The target is a ferroxidase from the nematode Panagrolaimus, possibly a single domain of the full protein. Its site is a face of beta strands and adjoining loops, where exposed hydrophobic side chains lie among polar and charged ones.

Target sequence: MLASLRPMCSQWSLFLKRSSCQITTFNQNDYERVAEDTLEHLYDYLDQLPEQVDVEPEYDCSYAMGVFTAKISNKVGTYVINKQSPNRQIWLSSPYSGPKRYDFIDKKWIYSHDNVSMHSLLQKEFEKIFGNDKIRIIQLEKDLAKRV

The binder is an antibody Fv, starting from these chains: VH: QVQLQQSDAELVKPGASVKISCKASGYDFTDQDMHWAKQKPEQGLEWIGYIDPSNGETKYNEKFKGKATLTADKSSSTAYMQLNSLTSEDSAVYFCKREGFDHWGQGTTLTVSS VL: DIQMTQSPASLSVSVGETVTITCRASENIDNNLAWYQQKQGKSPQLLVYAAFVRKDGVPSRFSGSGSGTQYSLKINSLQSEDFGSYYCQHESDRTETFGGGTRLEIK

Folding the sequences together gives this model.
């Protein structure tokens, strides 16, 4: 119940609505934990993906210094996903759908322009790339929601 | 392929207004903000502002408030920048660019000549 | 408002040399920094984003580094096609800020 009542507050919204804003437990320390958990699990899953689907020889994943990269192939290009701690965001650069800036809302990383989660977008795009239904990126989102 | 195609160069007189277009293709026009930048000869790039094509929201660099007006037309996937009360200081190349880093229009040269 | 200070403003160097261009931000930008190359009469072309991620297709002689408030673009073994202008850029709160630029000229 209370988790579903967590509004996203901007700096100015907090000033104007401080007494009425339902401040959640999602503070900077929560952001750091959840963002790191998100990227670590994405890395772990996608680094092991060649065990489940055929990939091109240049397929390569890395995660370092808050930046996750996944080179899919020379034809497709590279996904980049990085922490943006000052904004409490995760930023995506997709070779297909372009840049997205995600906020953590209701246990999901949501892009405000279309209200689609990062995991949902990645699930759809990876299914398109590999042409199969073995992709389980959306399960990572469900698992993350259980840990937060 | 993402493309941002800008309108042709303009030669205008001081005091006039001009409207520069930026037609987007190869992606959903409403998915990202559209930004505009100015570059004078021998000078660097200045950010002008953005428009969110999904809802018309804008934000301007304070320097360009009252000078520039940003609009977008979802049906034609086209962003516009109007520049008012032109002076020789407005002579520059103007770029549209998609939010993020990697897609720029080709630039529109504006020459304000008395 | 975040300010980006880019240095040097210009360099005169020879093919084969190694060059470093720097950008300093007025506050922590958490690697949200891109580097562009711009040839005269052309739009900027992305080289590096997220401070150190090379865009696909950019030669490995280009590398980005840094953290916090200080960032660098390094160009090893300059080629003749590398001469031109270079800019850093930061984006925060849907606002963009550019460095002042560096003109890289043939000696």
């Amino acid at each position: 119940m209370l988790a579903s009542l967590r509004p996203m507050c901007s700096q100015w919204s907090l000033f104007l609505k401080r007494s009425s804003c339902q401040i959640t437990t999602f503070n900077q320390n929560d952001y750091e934990r959840v963002a790191e958990d998100t990227l670590e699990h994405l890395y772990d899953y996608l680094d092991q993906l060649p065990e489940q689907v055929d990939v091109e020889p240049e397929y390569d994943c890395s995660y370092a210094m808050g930046v996750f990269t996944a080179k899919i192939s020379n034809k497709v290009g590279t996904y980049v996903i990085n922490k943006q701690s000052p904004n409490r965001q995760i930023w995506l650069s997709s070779p297909y759908s372009g840049p997205k800036r995600y906020d953590f809302i209701d246990k999901k990383w949501i892009y405000s322009h279309d209200n689609v989660s990062m995991h949902s977008l990645l699930q759809k795009e990876f299914e398109k790339i590999f042409g199969n239904d073995k992709i389980r990126i959306i399960q990572l989102e469900k698992d993350l929601a259980k840990r937060v | 392929q993402v493309q941002l195609q800008q309108s042709d160069a303009e030669l205008v007189k001081p005091g006039a207004s001009v409207k520069i277009s930026c037609k987007a293709s190869g992606y959903d026009f409403t998915d990202q903000d559209m930004h505009w930048a100015k570059q004078k000869p021998e000078q660097g790039l200045e950010w002008i502002g953005y428009i969110d094509p999904s809802n018309g929201e804008t934000k301007y660099n304070e320097k360009f408030k009252g000078k520039a007006t940003l609009t977008a037309d979802k049906s034609s996937s086209t962003a516009y920048m109007q520049l008012n009360s032109l002076t020789s200081e407005d002579s520059a190349v103007y770029f549209c660019k998609r939010e993020g880093f990697d897609h720029w229009g080709q630039g529109t040269t504006l020459t304000v000549s008395s | 408002d975040i300010q980006m200070t880019q240095s040097p403003a210009s360099l005169s160097v020879s093919v084969g040399e190694t060059v470093t261009i720097t950008c300093r931000a007025s506050e922590n930008i958490d690697n949200n920094l891109a580097w562009y190359q711009q040839k005269q009469g052309k739009s900027p072309q992305l080289l590096v984003y997220a401070a150190f991620v090379r865009k696909d297709g950019v030669p490995s002689r280009f590398s980005g580094s840094g953290s916090g408030t200080q960032y660098s673009l390094k160009i090893n073994s300059l080629q003749s096609e590398d001469f031109g202008s270079y800019y850093c850029q930061h984006e925060s709160d849907r606002t963009e800020t550019f460095g002042g630029g560096t003109r890289l000229e043939i000696k």

Numbering is sequential along each chain, not by an antibody scheme. All structures and outcomes here are computed, and no binding has been measured.

At the outset, heavy-chain CDR-H1 makes polar contacts around the target's Pro99, Lys100, Tyr111 and His113. Light-chain CDR-L2 covers the target's Met65, Val67, Thr69 and Val80, while CDR-L1 lies against its Gln84, Pro86 and Trp91. Each design is built on, and compared with, the best so far, called the working design.

With the heavy-chain replacement T30V, the predicted interaction is essentially undisturbed. Threonine and valine are similar in shape, and both only graze the target's His113, so the hydroxyl appears to matter little. The working design keeps threonine.

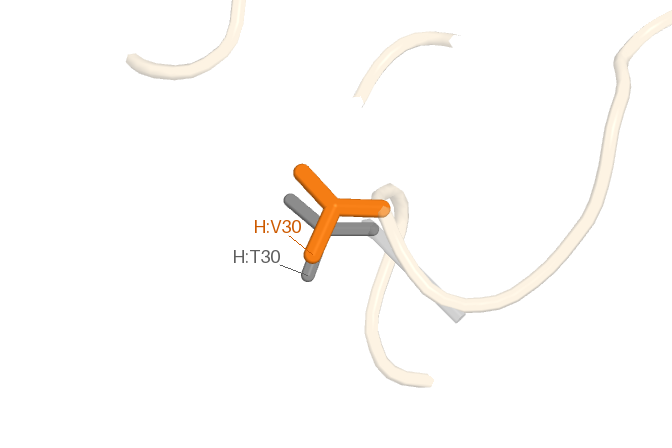
Heavy-chain T30V, with no target residue near enough to draw; close-ups show the old side chain in gray, the new in orange and target residues in blue. Dashes in these pictures mark polar contacts in a single prediction; the description keeps to bonds found in a majority of the models.

The next design pairs heavy-chain T30H and G100W, and its predicted affinity is greatly diminished. Originally, heavy-chain Thr30 brushes the target's His113, and Gly100 in CDR-H3 brushes its Pro99 and Arg101. Afterwards the complex cannot be modelled with confidence. Tryptophan may be too bulky for a space that glycine occupies, but neither replacement is tested alone, and both are dropped.

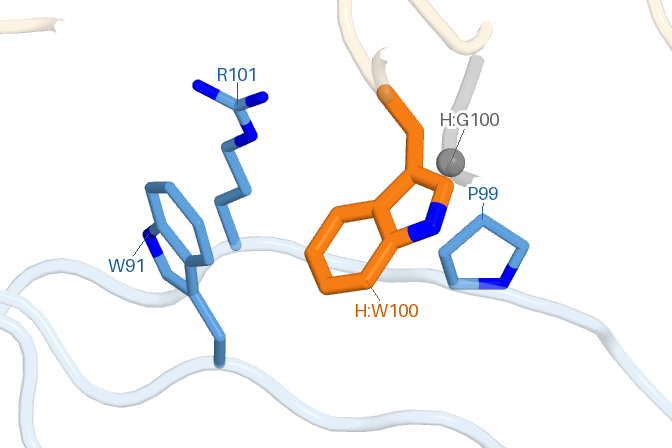
Heavy-chain G100W with the target's Trp91, Pro99 and Arg101.

For light-chain S92L, the prediction is enhanced binding. The small serine in CDR-L3 hardly reaches the target's Asn87, whereas leucine rests against both Pro86 and Asn87. A proline ring offers a nonpolar surface, which plausibly suits leucine. Elsewhere, heavy-chain Asp33 gains a salt bridge to the target's Arg101, and light-chain Arg94 settles against that same arginine despite their like charges, while light-chain Asn32 loses contact with the target's Trp91. This becomes the working design.

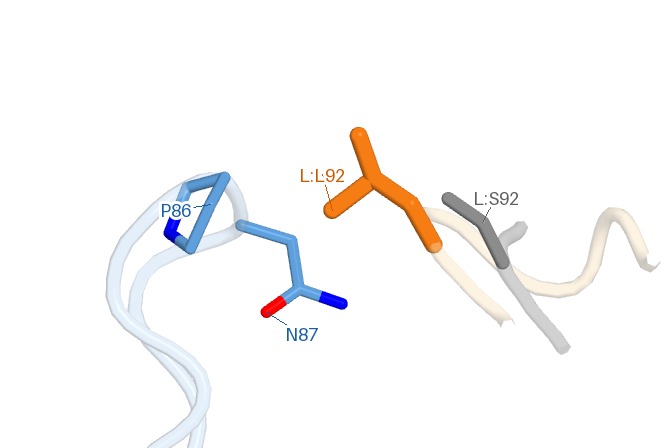
Light-chain S92L with the target's Pro86 and Asn87.

Light-chain D56N pushes predicted binding downward. The aspartate, in CDR-L2, hydrogen-bonds to the target's Thr78, including its backbone, but asparagine holds no lasting contact. The salt bridge from heavy-chain Asp33 to the target's Arg101 also disappears. Since the side chains are nearly the same size, the carboxylate is probably the better acceptor here. Aspartate stays.

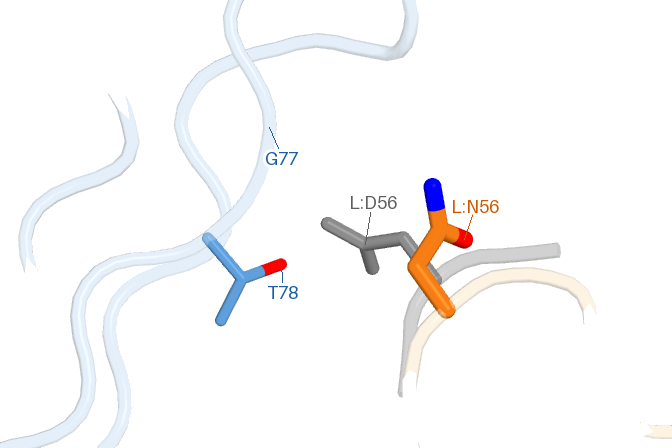
Light-chain D56N with the target's Gly77 and Thr78.

Light-chain D30T also undermines the modelled interaction. In the working design, this CDR-L1 aspartate only skims the target's Ser85 and Pro86. Threonine skims just Pro86, and light-chain Asn32 gains a hydrogen bond to the target's Gln84. These small shifts do not explain the decline, and the replacement is set aside.

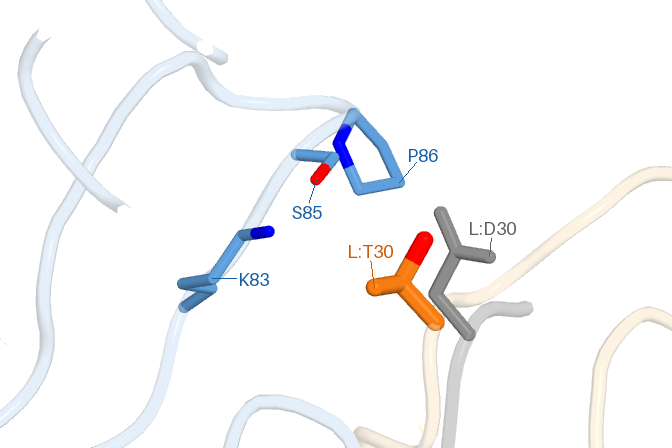
Light-chain D30T with the target's Lys83, Ser85 and Pro86.

With heavy-chain Q32F and light-chain E91D together, predicted affinity falls far below the working design. Heavy-chain Gln32 hydrogen-bonds to the target's backbone at Ser97 and Pro99. Phenylalanine lies against Pro99 and Lys100, but its ring cannot supply those bonds. Light-chain Glu91 leans on the target's Trp91, which the shorter aspartate scarcely reaches. Either loss could matter, and new hydrogen bonds from light-chain Asn32 to the target's Asn82 and Gln84 evidently do not compensate. Neither replacement is kept.

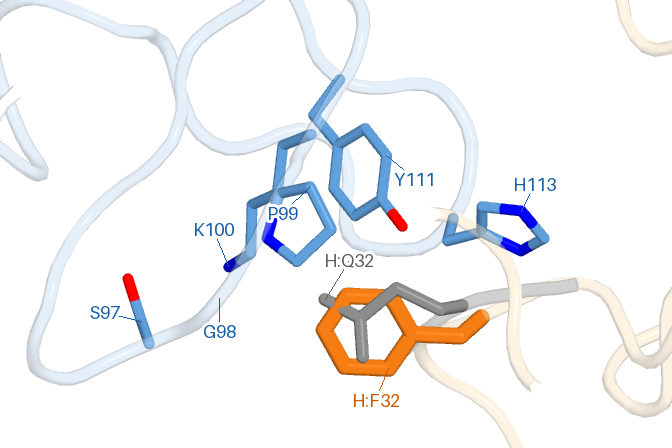
Heavy-chain Q32F with the target's Ser97 through Lys100, Tyr111 and His113.

For heavy-chain P53T with light-chain N32F, the predicted call is stronger binding. Heavy-chain position 53 makes no persistent target contact with either side chain. Light-chain Asn32 rests on the target's Gln84, while phenylalanine spreads across Asn82, Gln84 and Trp91. A flat ring suits a surface of amide groups and tryptophan, making it the likelier contributor, although an indirect effect of P53T on CDR-H2 cannot be excluded. Both enter the working design.

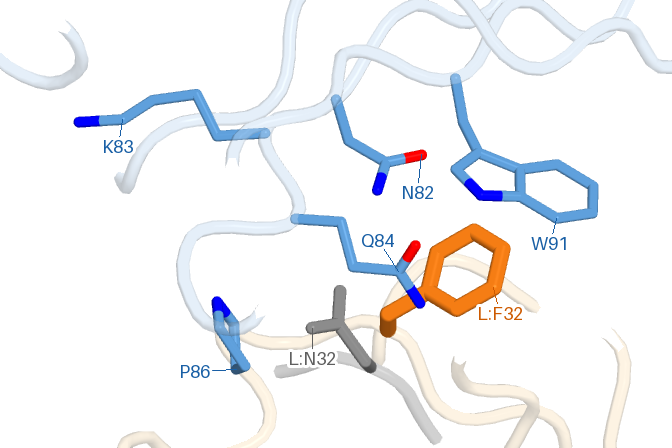
Light-chain N32F with the target's Asn82, Lys83, Gln84, Pro86 and Trp91.

On its own, light-chain E91D lowers predicted binding. Glu91 now packs against the target's Trp91 and makes a backbone hydrogen bond with Gln84. Aspartate trades these for a salt bridge and a backbone hydrogen bond with the target's Arg101. Meanwhile, heavy-chain Asp33 loses its bridge to that arginine, and heavy-chain Glu99 stops packing on the target's Trp91 and Arg101. Other binder residues move onto Trp91, yet the new salt bridge seems to cost more than it brings. Glutamate stays.

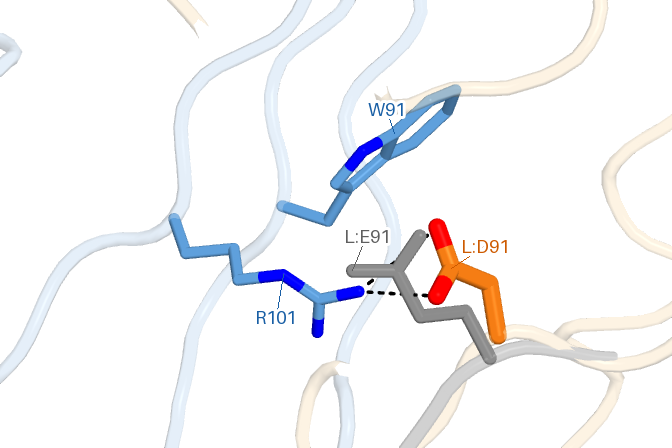
Light-chain E91D with the target's Trp91 and Arg101.

With heavy-chain D31Q and Q32H, the modelled interaction is weakened. Heavy-chain Asp31 sits near the like-charged Asp114 of the target. Glutamine removes that pairing, hydrogen-bonds to the target's Lys100 and Asp114, and preserves the backbone bond with Tyr111. Histidine keeps the bonds that Gln32 makes to the target's Ser97 and Pro99 and adds packing on Gly98. The contacts look richer and leave the result unexplained. The pair is discarded.

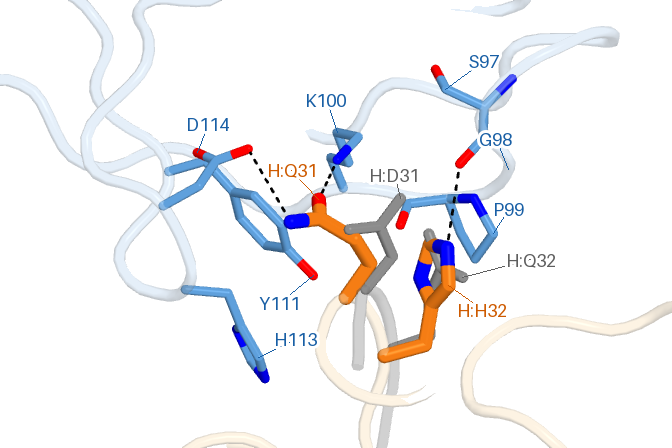
Heavy-chain D31Q and Q32H with the target's Ser97 through Lys100, Tyr111, His113 and Asp114.

Under light-chain N31T, predicted affinity is roughly retained. Asparagine hydrogen-bonds to the backbone of the target's Met65, whereas threonine only lightly meets Met65 and Val67. Light-chain Asp30 also loses a hydrogen bond to the backbone of the target's Ser85. These bonds appear dispensable, but with no clear gain the working design is unchanged.

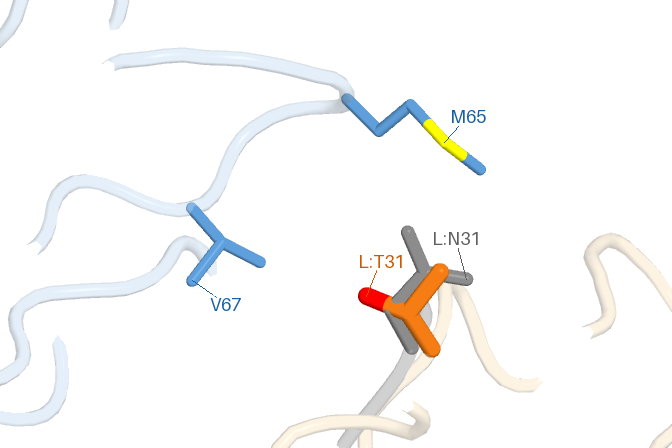
Light-chain N31T with the target's Met65 and Val67.

Light-chain D30G and F32N together reduce predicted binding. In the working design, light-chain Asp30 hydrogen-bonds to and packs against the target's Ser85, while glycine merely grazes Pro86. Asparagine at light-chain position 32 still meets the target's Gln84 and Trp91 but gives up Asn82. Salt bridges form from heavy-chain Asp31 to the target's Lys100 and from light-chain Glu91 to its Arg101, apparently without making up for the smaller side chains. Both replacements are dropped.

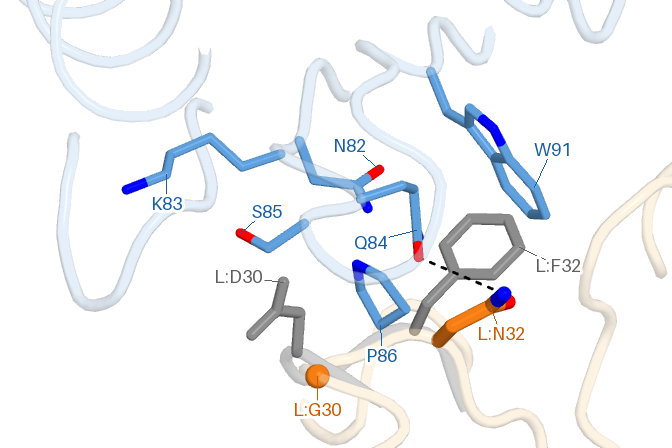
Light-chain D30G and F32N with the target's Asn82 through Pro86 and Trp91.

Heavy-chain Q32H with light-chain F32N sends predicted binding sharply downward. Histidine again preserves glutamine's bonds to the target's backbone and extends the packing to Gly98 and Lys100. Asparagine retains only the target's Gln84 from the patch that phenylalanine covers. Heavy-chain Glu99 also comes off the target's Trp91 and Arg101, and light-chain Leu92 off its Pro86. This fits a role for the aromatic ring, though histidine may share the blame. Neither is adopted.

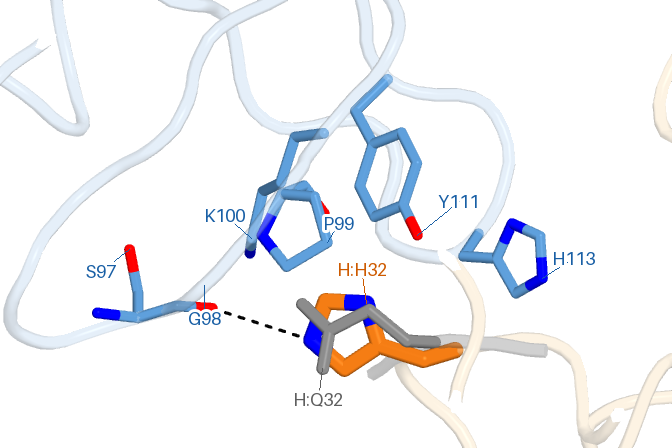
Heavy-chain Q32H with the target's Ser97 through Lys100, Tyr111 and His113.

Light-chain N28W and R94P severely undermine the predicted interaction, and the antibody takes a different pose. Light-chain Asn28 only brushes the target's Pro86, while tryptophan hydrogen-bonds to Gln84 and packs on Trp91. Light-chain Arg94 lies against the target's Arg101, but proline has no stable partner. Added bulk or a constrained CDR-L3 backbone could cause the shift, so the tryptophan's contacts say little about the original pose. The pair is rejected.

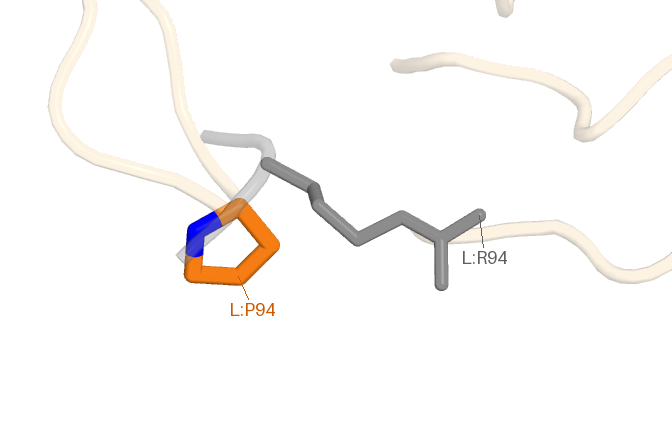
Light-chain R94P, with the old binder laid onto the new pose and no target residue near enough to draw.

With heavy-chain D33E and light-chain N31F, predicted affinity is diminished. The longer glutamate keeps aspartate's salt bridge to the target's Arg101 but loses its hydrogen bond to His113. Phenylalanine exchanges asparagine's bond to the target's Met65 backbone for packing on that residue. Heavy-chain Glu99 again loses its packing on the target's Trp91 and Arg101, while light-chain Glu91 gains a bridge to Arg101. Disturbance around that arginine is a plausible cause, but the replacements cannot be separated, and neither is kept.

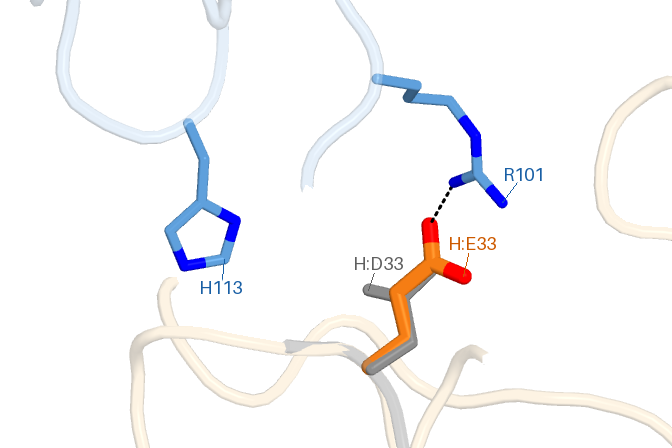
Heavy-chain D33E with the target's Arg101 and His113.

The best design overall carries light-chain S92L and N32F and heavy-chain P53T. Its interface is modelled with confidence, and it is predicted to bind far better than the starting antibody.

Final sequences: VH: QVQLQQSDAELVKPGASVKISCKASGYDFTDQDMHWAKQKPEQGLEWIGYIDTSNGETKYNEKFKGKATLTADKSSSTAYMQLNSLTSEDSAVYFCKREGFDHWGQGTTLTVSS VL: DIQMTQSPASLSVSVGETVTITCRASENIDNFLAWYQQKQGKSPQLLVYAAFVRKDGVPSRFSGSGSGTQYSLKINSLQSEDFGSYYCQHELDRTETFGGGTRLEIK

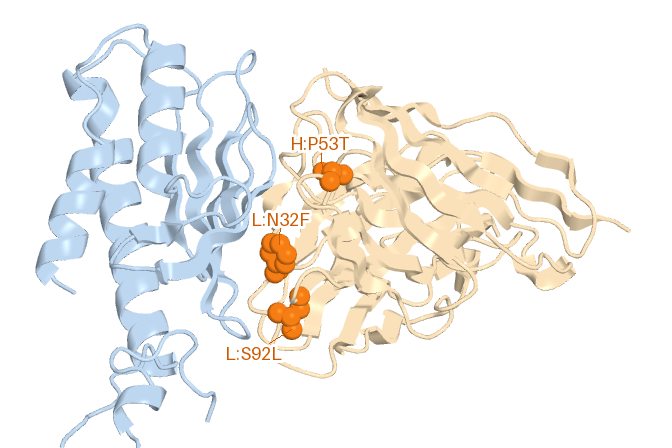
The whole final complex, with the target in pale blue, the binder in pale orange and side chains that differ from the start as orange spheres.

For this target, the predictions favor leucine at light-chain position 92, against the target's Pro86 and Asn87. They also support an aromatic ring at light-chain position 32, over the target's Asn82, Gln84 and Trp91, although that replacement never appears alone. Light-chain Tyr49, Ala50, Phe52 and Val53, none of them varied, cover the target's Met65, Val67, Thr69 and Val80.

Around this packing, the predictions favor the existing polar side chains: glutamate at light-chain position 91, aspartate at light-chain positions 30 and 56 and, on evidence from paired replacements, heavy-chain Gln32 for the target's backbone and Asp33 for its Arg101 and His113. Heavy-chain Glu99 packs on the target's Trp91 and bridges to Arg101, and several weaker designs disturb it. Heavy-chain position 30 tolerates valine, and light-chain position 31 threonine. The predictions argue against shortening light-chain Glu91 or trading packing for extra salt bridges and, less certainly, against tryptophan at heavy-chain position 100 or light-chain position 28 and proline at light-chain position 94.